The target is an addiction module toxin of the RelE/StbE family from Pseudomonadota, or possibly one domain of it: MTPVWTPRALEDIAEVISYLAAENLQAADDLLARSLDLVEGTLVSQPNVGRPGRVEGTREAVVSPSYILVYRVTAHQIEILAFRHTSRLWPDQF

The starting binder is a nanobody: QVQLQESGGGLVQAGGSLRLSCAASGHTSSINSVGWFRQAPGKEREFVGAINLRYSILSYADSVKDRFTISRDNAKNTVYLEMNNLKPEDTAVYYCAAAVKDDLLILIQENYDYWGQGTQVTVSS

Computed backbone of the complex, before any changes:
Amino acid sequence: MTPVWTPRALEDIAEVISYLAAENLQAADDLLARSLDLVEGTLVSQPNVGRPGRVEGTREAVVSPSYILVYRVTAHQIEILAFRHTSRLWPDQF
Amino acid sequence: QVQLQESGGGLVQAGGSLRLSCAASGHTSSINSVGWFRQAPGKEREFVGAINLRYSILSYADSVKDRFTISRDNAKNTVYLEMNNLKPEDTAVYYCAAAVKDDLLILIQENYDYWGQGTQVTVSS
Repeated sequence: MTPVWTPRALEDIAEVISYLAAENLQAADDLLARSLDLVEGTLVSQPNVGRPGRVEGTREAVVSPSYILVYRVTAHQIEILAFRHTSRLWPDQF
Repeated sequence: QVQLQESGGGLVQAGGSLRLSCAASGHTSSINSVGWFRQAPGKEREFVGAINLRYSILSYADSVKDRFTISRDNAKNTVYLEMNNLKPEDTAVYYCAAAVKDDLLILIQENYDYWGQGTQVTVSS
């Protein structure tokens, strides 16, 4: 299965990483590394490891206590839909 | 310096397929991302899809996902855009671009440092 990131998901993680890098470059690097390990390692090998998502048809995997990754599993891909802080309000659909 | 050359454009009927190539030469080890953009006459240039080569991150515009696929051949310093189920609205000049910055902002055309001259894709109905 091939991971593919939606434009939304890339904008999400890029914004978070940029914000963290301004305060603590190591924290930004660590979060990016954890996120990539989750996507390319865990989700590729175990696509259903995340919990059923708040939005229908999605799943959620924890990156860290503060961030989750919203994704969808299709026949040939894992689609990364969003990268969100755990306290954010959620849309009706992605 | 990095030079980019697109190839593979042409005329194709709706529903057809084309594969574009973006061949890089020069200081290619500095390239972290390759993006595909397109511009139809009278319209602004728009994002089609991109690959971050360091992290193997792929992203596509919603209008082309499920129809377009980006792949790479590192030995040839070439990135491909496979375009399937082409529609008249896909008619445009297609550009590849390379970014040397080590970041995730692969959707933003202003973050790309080097650009090819473009290749015309025309999809007839």

The site combines the target's N-terminal strand, T2 to W5, with a helical surface that includes its P7, L10, A14, L32 and L36. The binder's CDR2 runs along the strand, hydrogen-bonding to the backbone of target W5, while CDR3 lays aliphatic side chains against the first helix. Framework residue K65 forms a salt bridge with target E79.

Residues below belong to the binder unless marked as the target's, and numbering is sequential along each chain, without an antibody scheme. Every statement about binding comes from a prediction of the interface, so structures and outcomes alike are computed, not measured. Each round edits the incumbent, the best design so far.

Round 1 is Y55H in CDR2, where the tyrosine rests on target L32 and L36. The variant is predicted to bind better and becomes the incumbent. Histidine keeps only target L36, and L105 eases away from target A14. These contacts do not explain the gain.

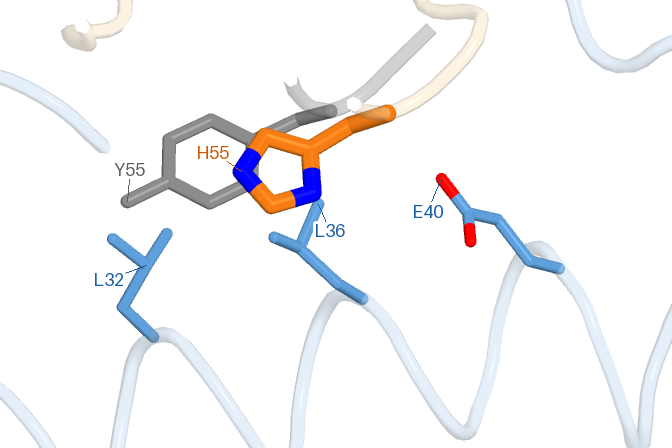
Y55H beside target L32, L36 and E40, with the old side chain gray, the new one orange and target residues blue. Here and below, any dashes link polar atoms that lie close in one sampled model; the text counts only contacts that most of the models share.

Round 2, S59W, replaces a CDR2 serine that hydrogen-bonds to the backbone of target W5. It comes out far behind in the prediction, and the binder cannot be placed reliably. Tryptophan lacks the hydroxyl and probably needs more room than the strand's edge allows.

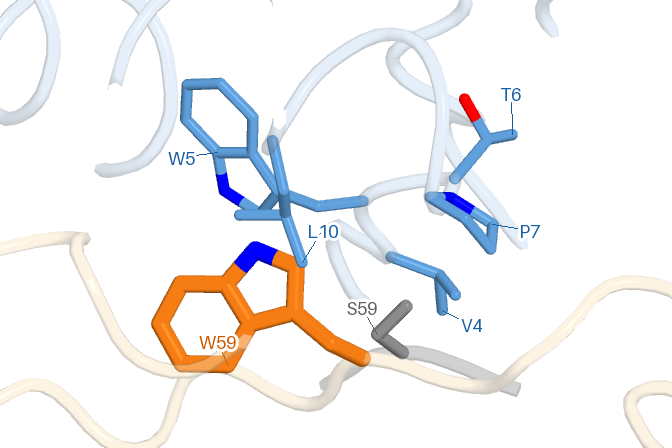
S59W beside target V4, W5, T6, P7 and L10.

Round 3 is L58G, at a CDR2 residue whose backbone pairs with that of target W5. The edit is predicted to destabilize the complex greatly, although the hydrogen bond survives. Glycine's flexibility probably makes this segment costlier to hold in an extended shape. A residue that binds through its backbone can still depend on its side chain.

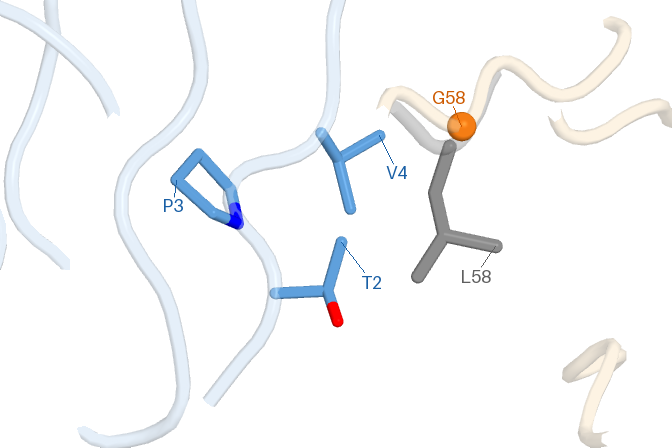
L58G beside target T2, P3 and V4.

Round 4 is L104P in CDR3, where the incumbent's leucine lies against target I13 and L32. The variant is predicted to bind worse. Proline keeps target L32 but loses target I13, while L105 settles back onto target A14. Its shorter reach and constrained backbone are both plausible costs.

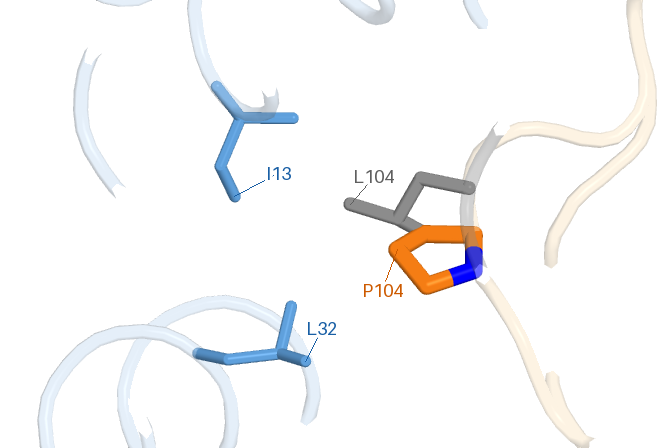
L104P beside target I13 and L32.

Round 5, I57N, changes the CDR2 isoleucine nestled against target W5 and L36. This is expected to hurt a great deal. Asparagine still touches target W5 and hydrogen-bonds to it, and further bonds join H55 to target E40 and the L58 backbone to target P3. Polar groups must shed water to form such bonds, which apparently leaves too little gain to replace hydrophobic packing.

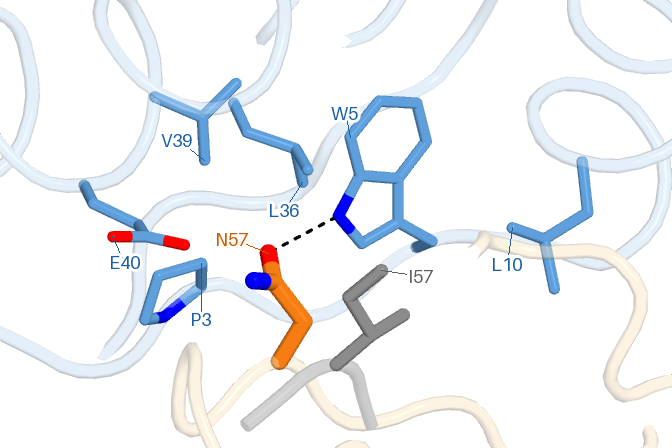
I57N among target P3, W5, L10, L36 and E40.

Round 6 is S59L, again at the serine bonded to the backbone of target W5. The variant is predicted to bind much more weakly and has no dependable pose. Leucine is smaller than tryptophan yet also does poorly, suggesting that the position needs the hydroxyl, a very small side chain, or both.

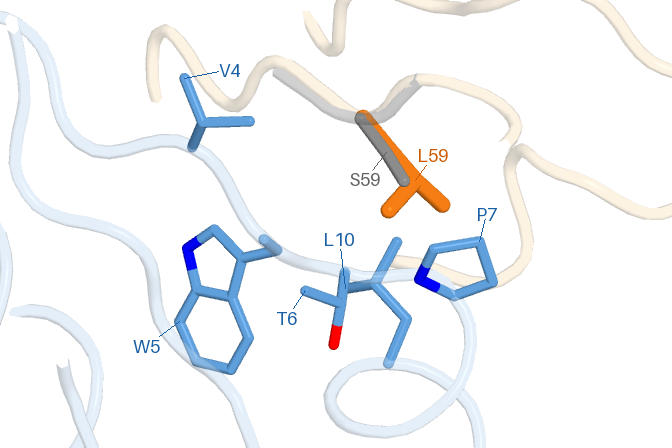
S59L laid onto the earlier design's pose, beside target V4 to P7 and L10.

Round 7, S56A, alters a CDR2 serine that only grazes target E40. Predicted binding is essentially unchanged, so the incumbent stays. Alanine just brushes target P3, and the hydroxyl seems to contribute little at this peripheral position.

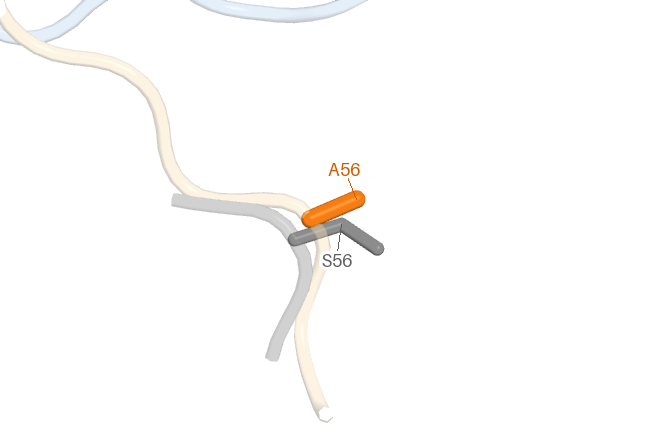
S56A, with no target residue close enough to be drawn.

Round 8 is H55Y+S56Y+I106L. Beforehand, H55 contacts target L36, S56 skims target E40, and I106 in CDR3 sits on target L10. The combination falls far behind in the prediction. Each new residue keeps its predecessor's partner, so the contacts neither explain the loss nor single out an edit.

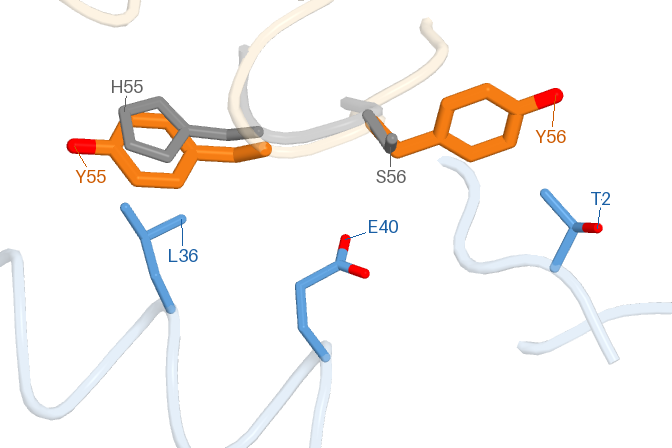
H55Y+S56Y beside target T2, L36 and E40.

Round 9, I57L, puts an isomer in place of the isoleucine touching target W5 and L36. The edit is expected to hurt. Leucine holds on to target W5 but trades target L36 for target L10. Since hydrophobicity hardly changes, shape is the likely cause.

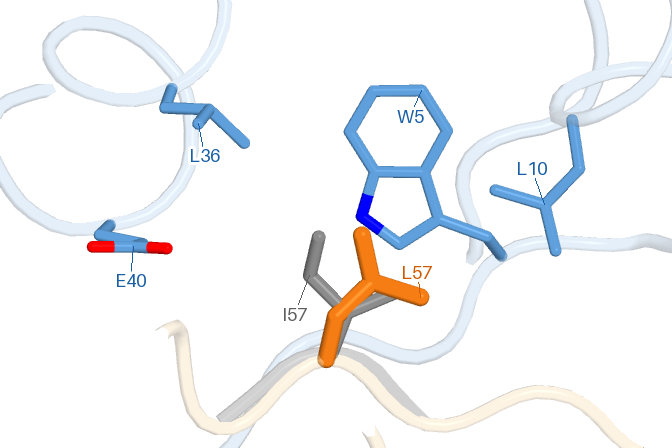
I57L beside target W5, L10, L36 and E40.

Round 10 is I57V+L104Q+L105G. In the incumbent, I57 meets target W5 and L36, L104 meets target I13 and L32, and L105 just reaches target A14. The variant is predicted to bind far worse, and its placement is uncertain. Every edit removes hydrophobic surface, a plausible cause, though their shares cannot be separated.

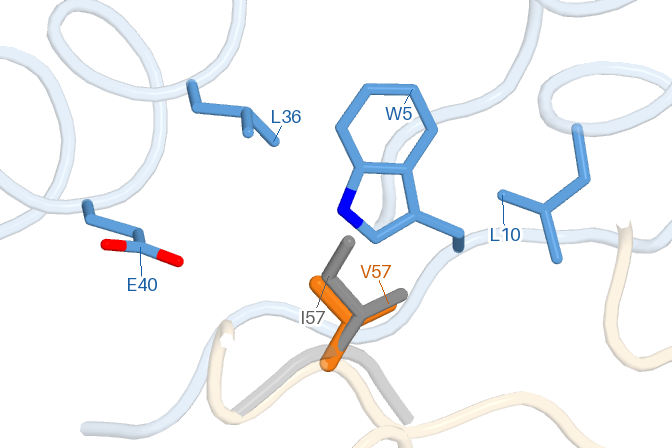
I57V laid onto the earlier design's pose, beside target W5, L10 and L36.

Round 11, L58V+S59L+L104P, changes the residues bonded to the backbone of target W5 and the leucine against target I13 and L32. The set is predicted to destabilize the complex severely, and no trustworthy pose emerges. S59L and L104P are each unfavorable alone, so this says little about valine at 58.

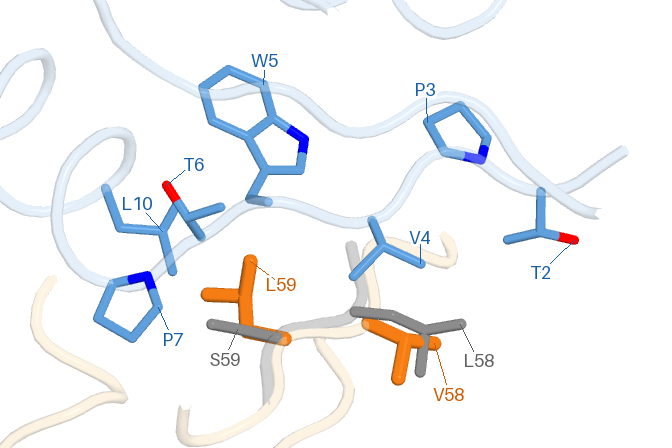
L58V+S59L laid onto the earlier design's pose, along target T2 to P7.

Round 12 is L105D, at a CDR3 leucine in marginal contact with target A14. It comes out about level in the prediction and is not kept. Aspartate touches that alanine just as lightly, and probably stays exposed enough to keep its charge hydrated.

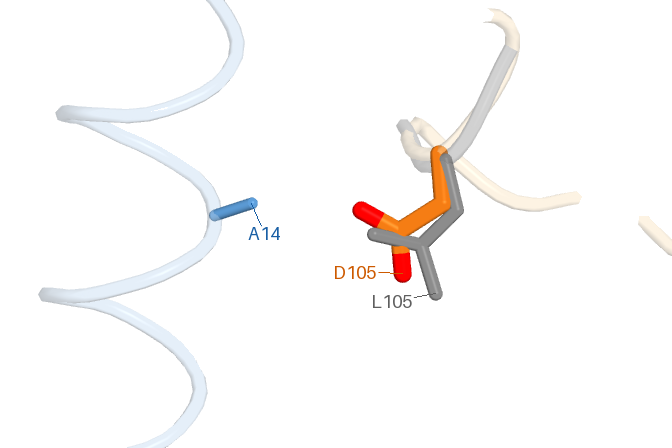
L105D beside target A14.

Round 13, L104K, replaces the neighboring leucine, which leans on target I13 and L32. Binding is predicted to be much weaker, with no clear placement of the binder. Unlike position 105, this one faces a hydrophobic patch, where a charge is probably costly to bury.

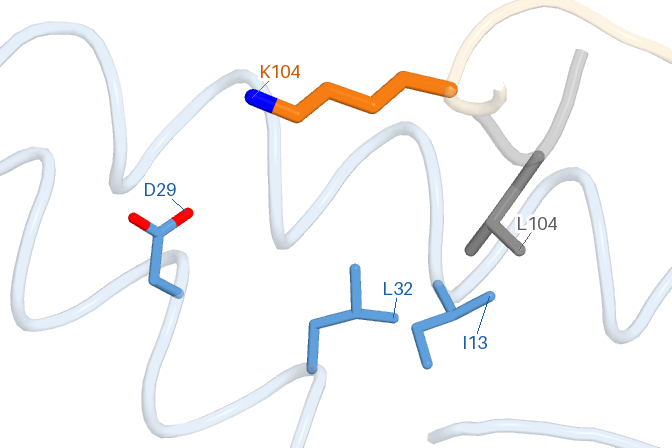
L104K laid onto the earlier design's pose, beside target I13, D29 and L32.

Round 14 is H55A+I57K+L58I. H55 and I57 both touch target L36, I57 also touches target W5, and L58 pairs with that tryptophan's backbone. The edits are expected to hurt badly, and the modelled pose is unreliable. Lysine at the hydrophobic position 57 is a reasonable suspect, but it is not tested alone.

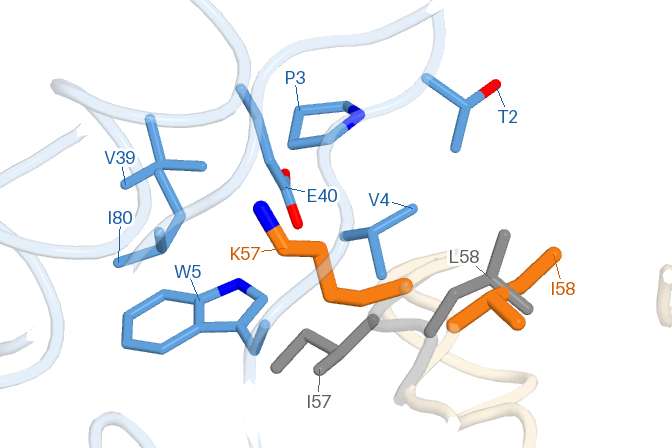
I57K+L58I laid onto the earlier design's pose, beside target T2 to W5, V39 and E40.

Round 15 is S56A+L58Y+L104M. S56 lies at the edge of target E40, L58 bonds to the backbone of target W5, and L104 contacts target I13 and L32. The variant comes out behind in the prediction. Alanine grazes target P3, tyrosine keeps the backbone bond and adds target T2, and methionine spreads over target W5, I13, L32 and L36. Even the close approach of K65 to the similarly charged target R72 disappears. The contacts leave the loss unexplained, a reminder that more contact need not mean a better fit.

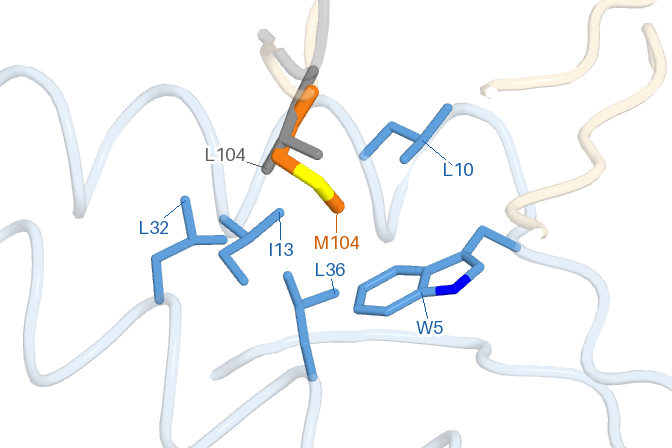
L104M among target W5, L10, I13, L32 and L36.

Round 16 is H55Y+S56G+L105F. H55 rests on target L36, while S56 and L105 only brush target E40 and A14, respectively. The variant is predicted to bind more tightly, and all three edits pass into the incumbent. Tyrosine regains target L32 as L104 loses it, glycine remains peripheral, and phenylalanine covers target A14, E15 and S18.

A broad ring lying on the helix, over a small alanine, is an attractive explanation. Because H55Y restores the starting residue, the advance over the starting design belongs to S56G+L105F, but neither edit is isolated.

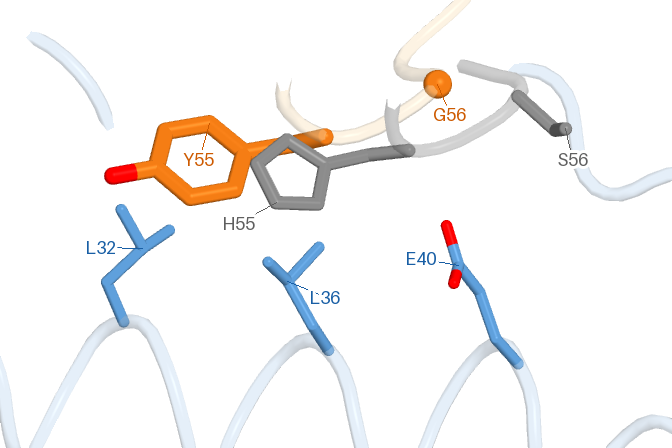
H55Y+S56G beside target L32, L36 and E40.

Round 17 is Y55F+S59F+L104R. Y55 touches target L32 and L36, S59 bonds to the backbone of target W5, and L104 now sits on target A14. The variant is predicted to bind far worse, and it adopts a different pose. F55 meets target W5 and L36, F59 meets target A14, I17 and L32, and R104 lies on target A33 and L36 with a salt bridge to target D37. Bulk at 59 and charge at 104 probably disrupt the original arrangement, in line with the earlier single edits.

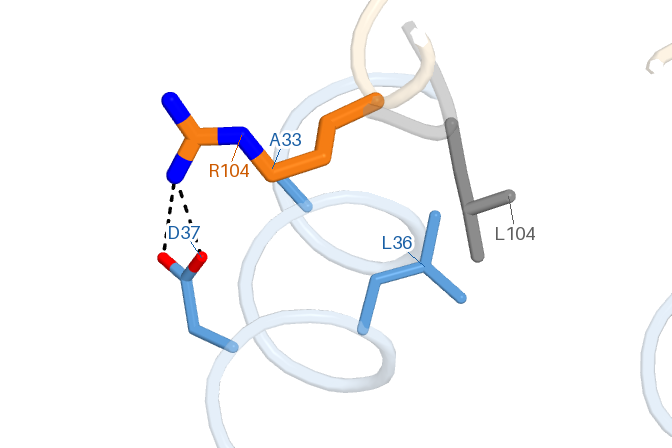
L104R with the old binder laid onto the new pose, beside target A33, L36 and D37.

Round 18, L107V, shortens a CDR3 residue that contacts target P7, L10 and E11. The edit is predicted to stabilize the complex and is carried forward. Valine keeps target P7 and E11, while I57 picks up target L10 and framework F47 reaches target P7. The smaller side chain may let its neighbors settle closer.

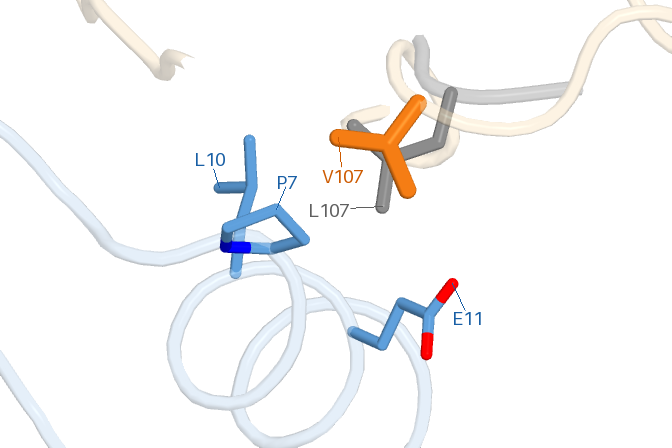
L107V beside target P7, L10 and E11.

Round 19 is I57V+L58Q+F105I. I57 contacts target W5, L10 and L36, L58 pairs with target W5, and F105 covers target A14, E15 and S18. The prediction puts the variant far behind. Glutamine preserves the backbone bond, but valine loses target L36 and isoleucine scarcely reaches target A14. L104 also lets go of target A14, and V107 of target E11. Thinner packing across both loops is the likely cause, with no one edit clearly responsible.

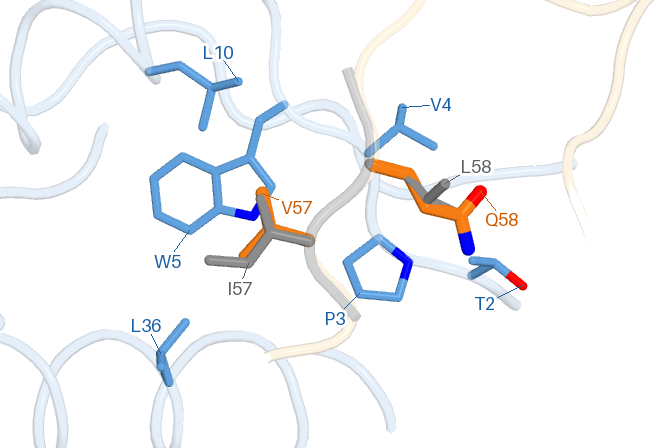
I57V+L58Q beside target T2 to W5, L10 and L36.

The best design is the one from round 18. It differs from the start by S56G+L105F+L107V and is predicted to bind far better, with a confidently modelled interface.

Its sequence is: QVQLQESGGGLVQAGGSLRLSCAASGHTSSINSVGWFRQAPGKEREFVGAINLRYGILSYADSVKDRFTISRDNAKNTVYLEMNNLKPEDTAVYYCAAAVKDDLFIVIQENYDYWGQGTQVTVSS

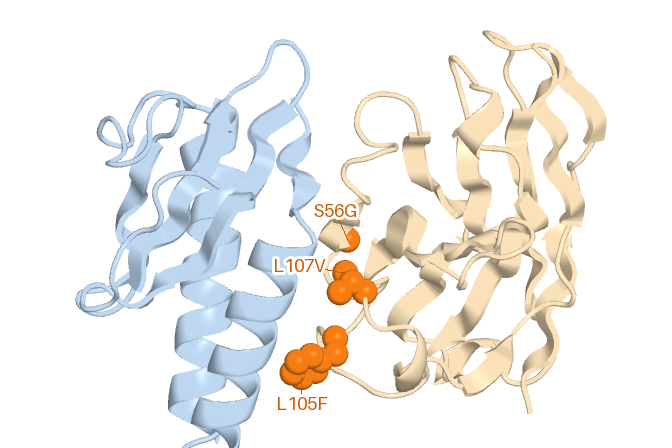
The final complex, with the target pale blue, the binder pale orange and the side chains that differ from the start as orange spheres.

Against this target, the predictions favor a binder that pairs with the N-terminal strand and covers the hydrophobic surface beside it. Positions 57 to 59 carry that pairing and the adjacent packing. They favor isoleucine at 57 against target W5, L10 and L36, leucine over flexible glycine at 58, and a small, hydrogen-bonding serine at 59. In CDR3, the favored set is leucine at 104, isoleucine retained at 106 and compact valine at 107. Positions 55, 56 and 105 allow more variety, and the best combination tried has aromatic rings at 55 and 105 with glycine at 56. The predictions argue against bulk at 59, polarity or altered branching at 57, and proline or positive charge at 104, even where the model shows new contacts forming.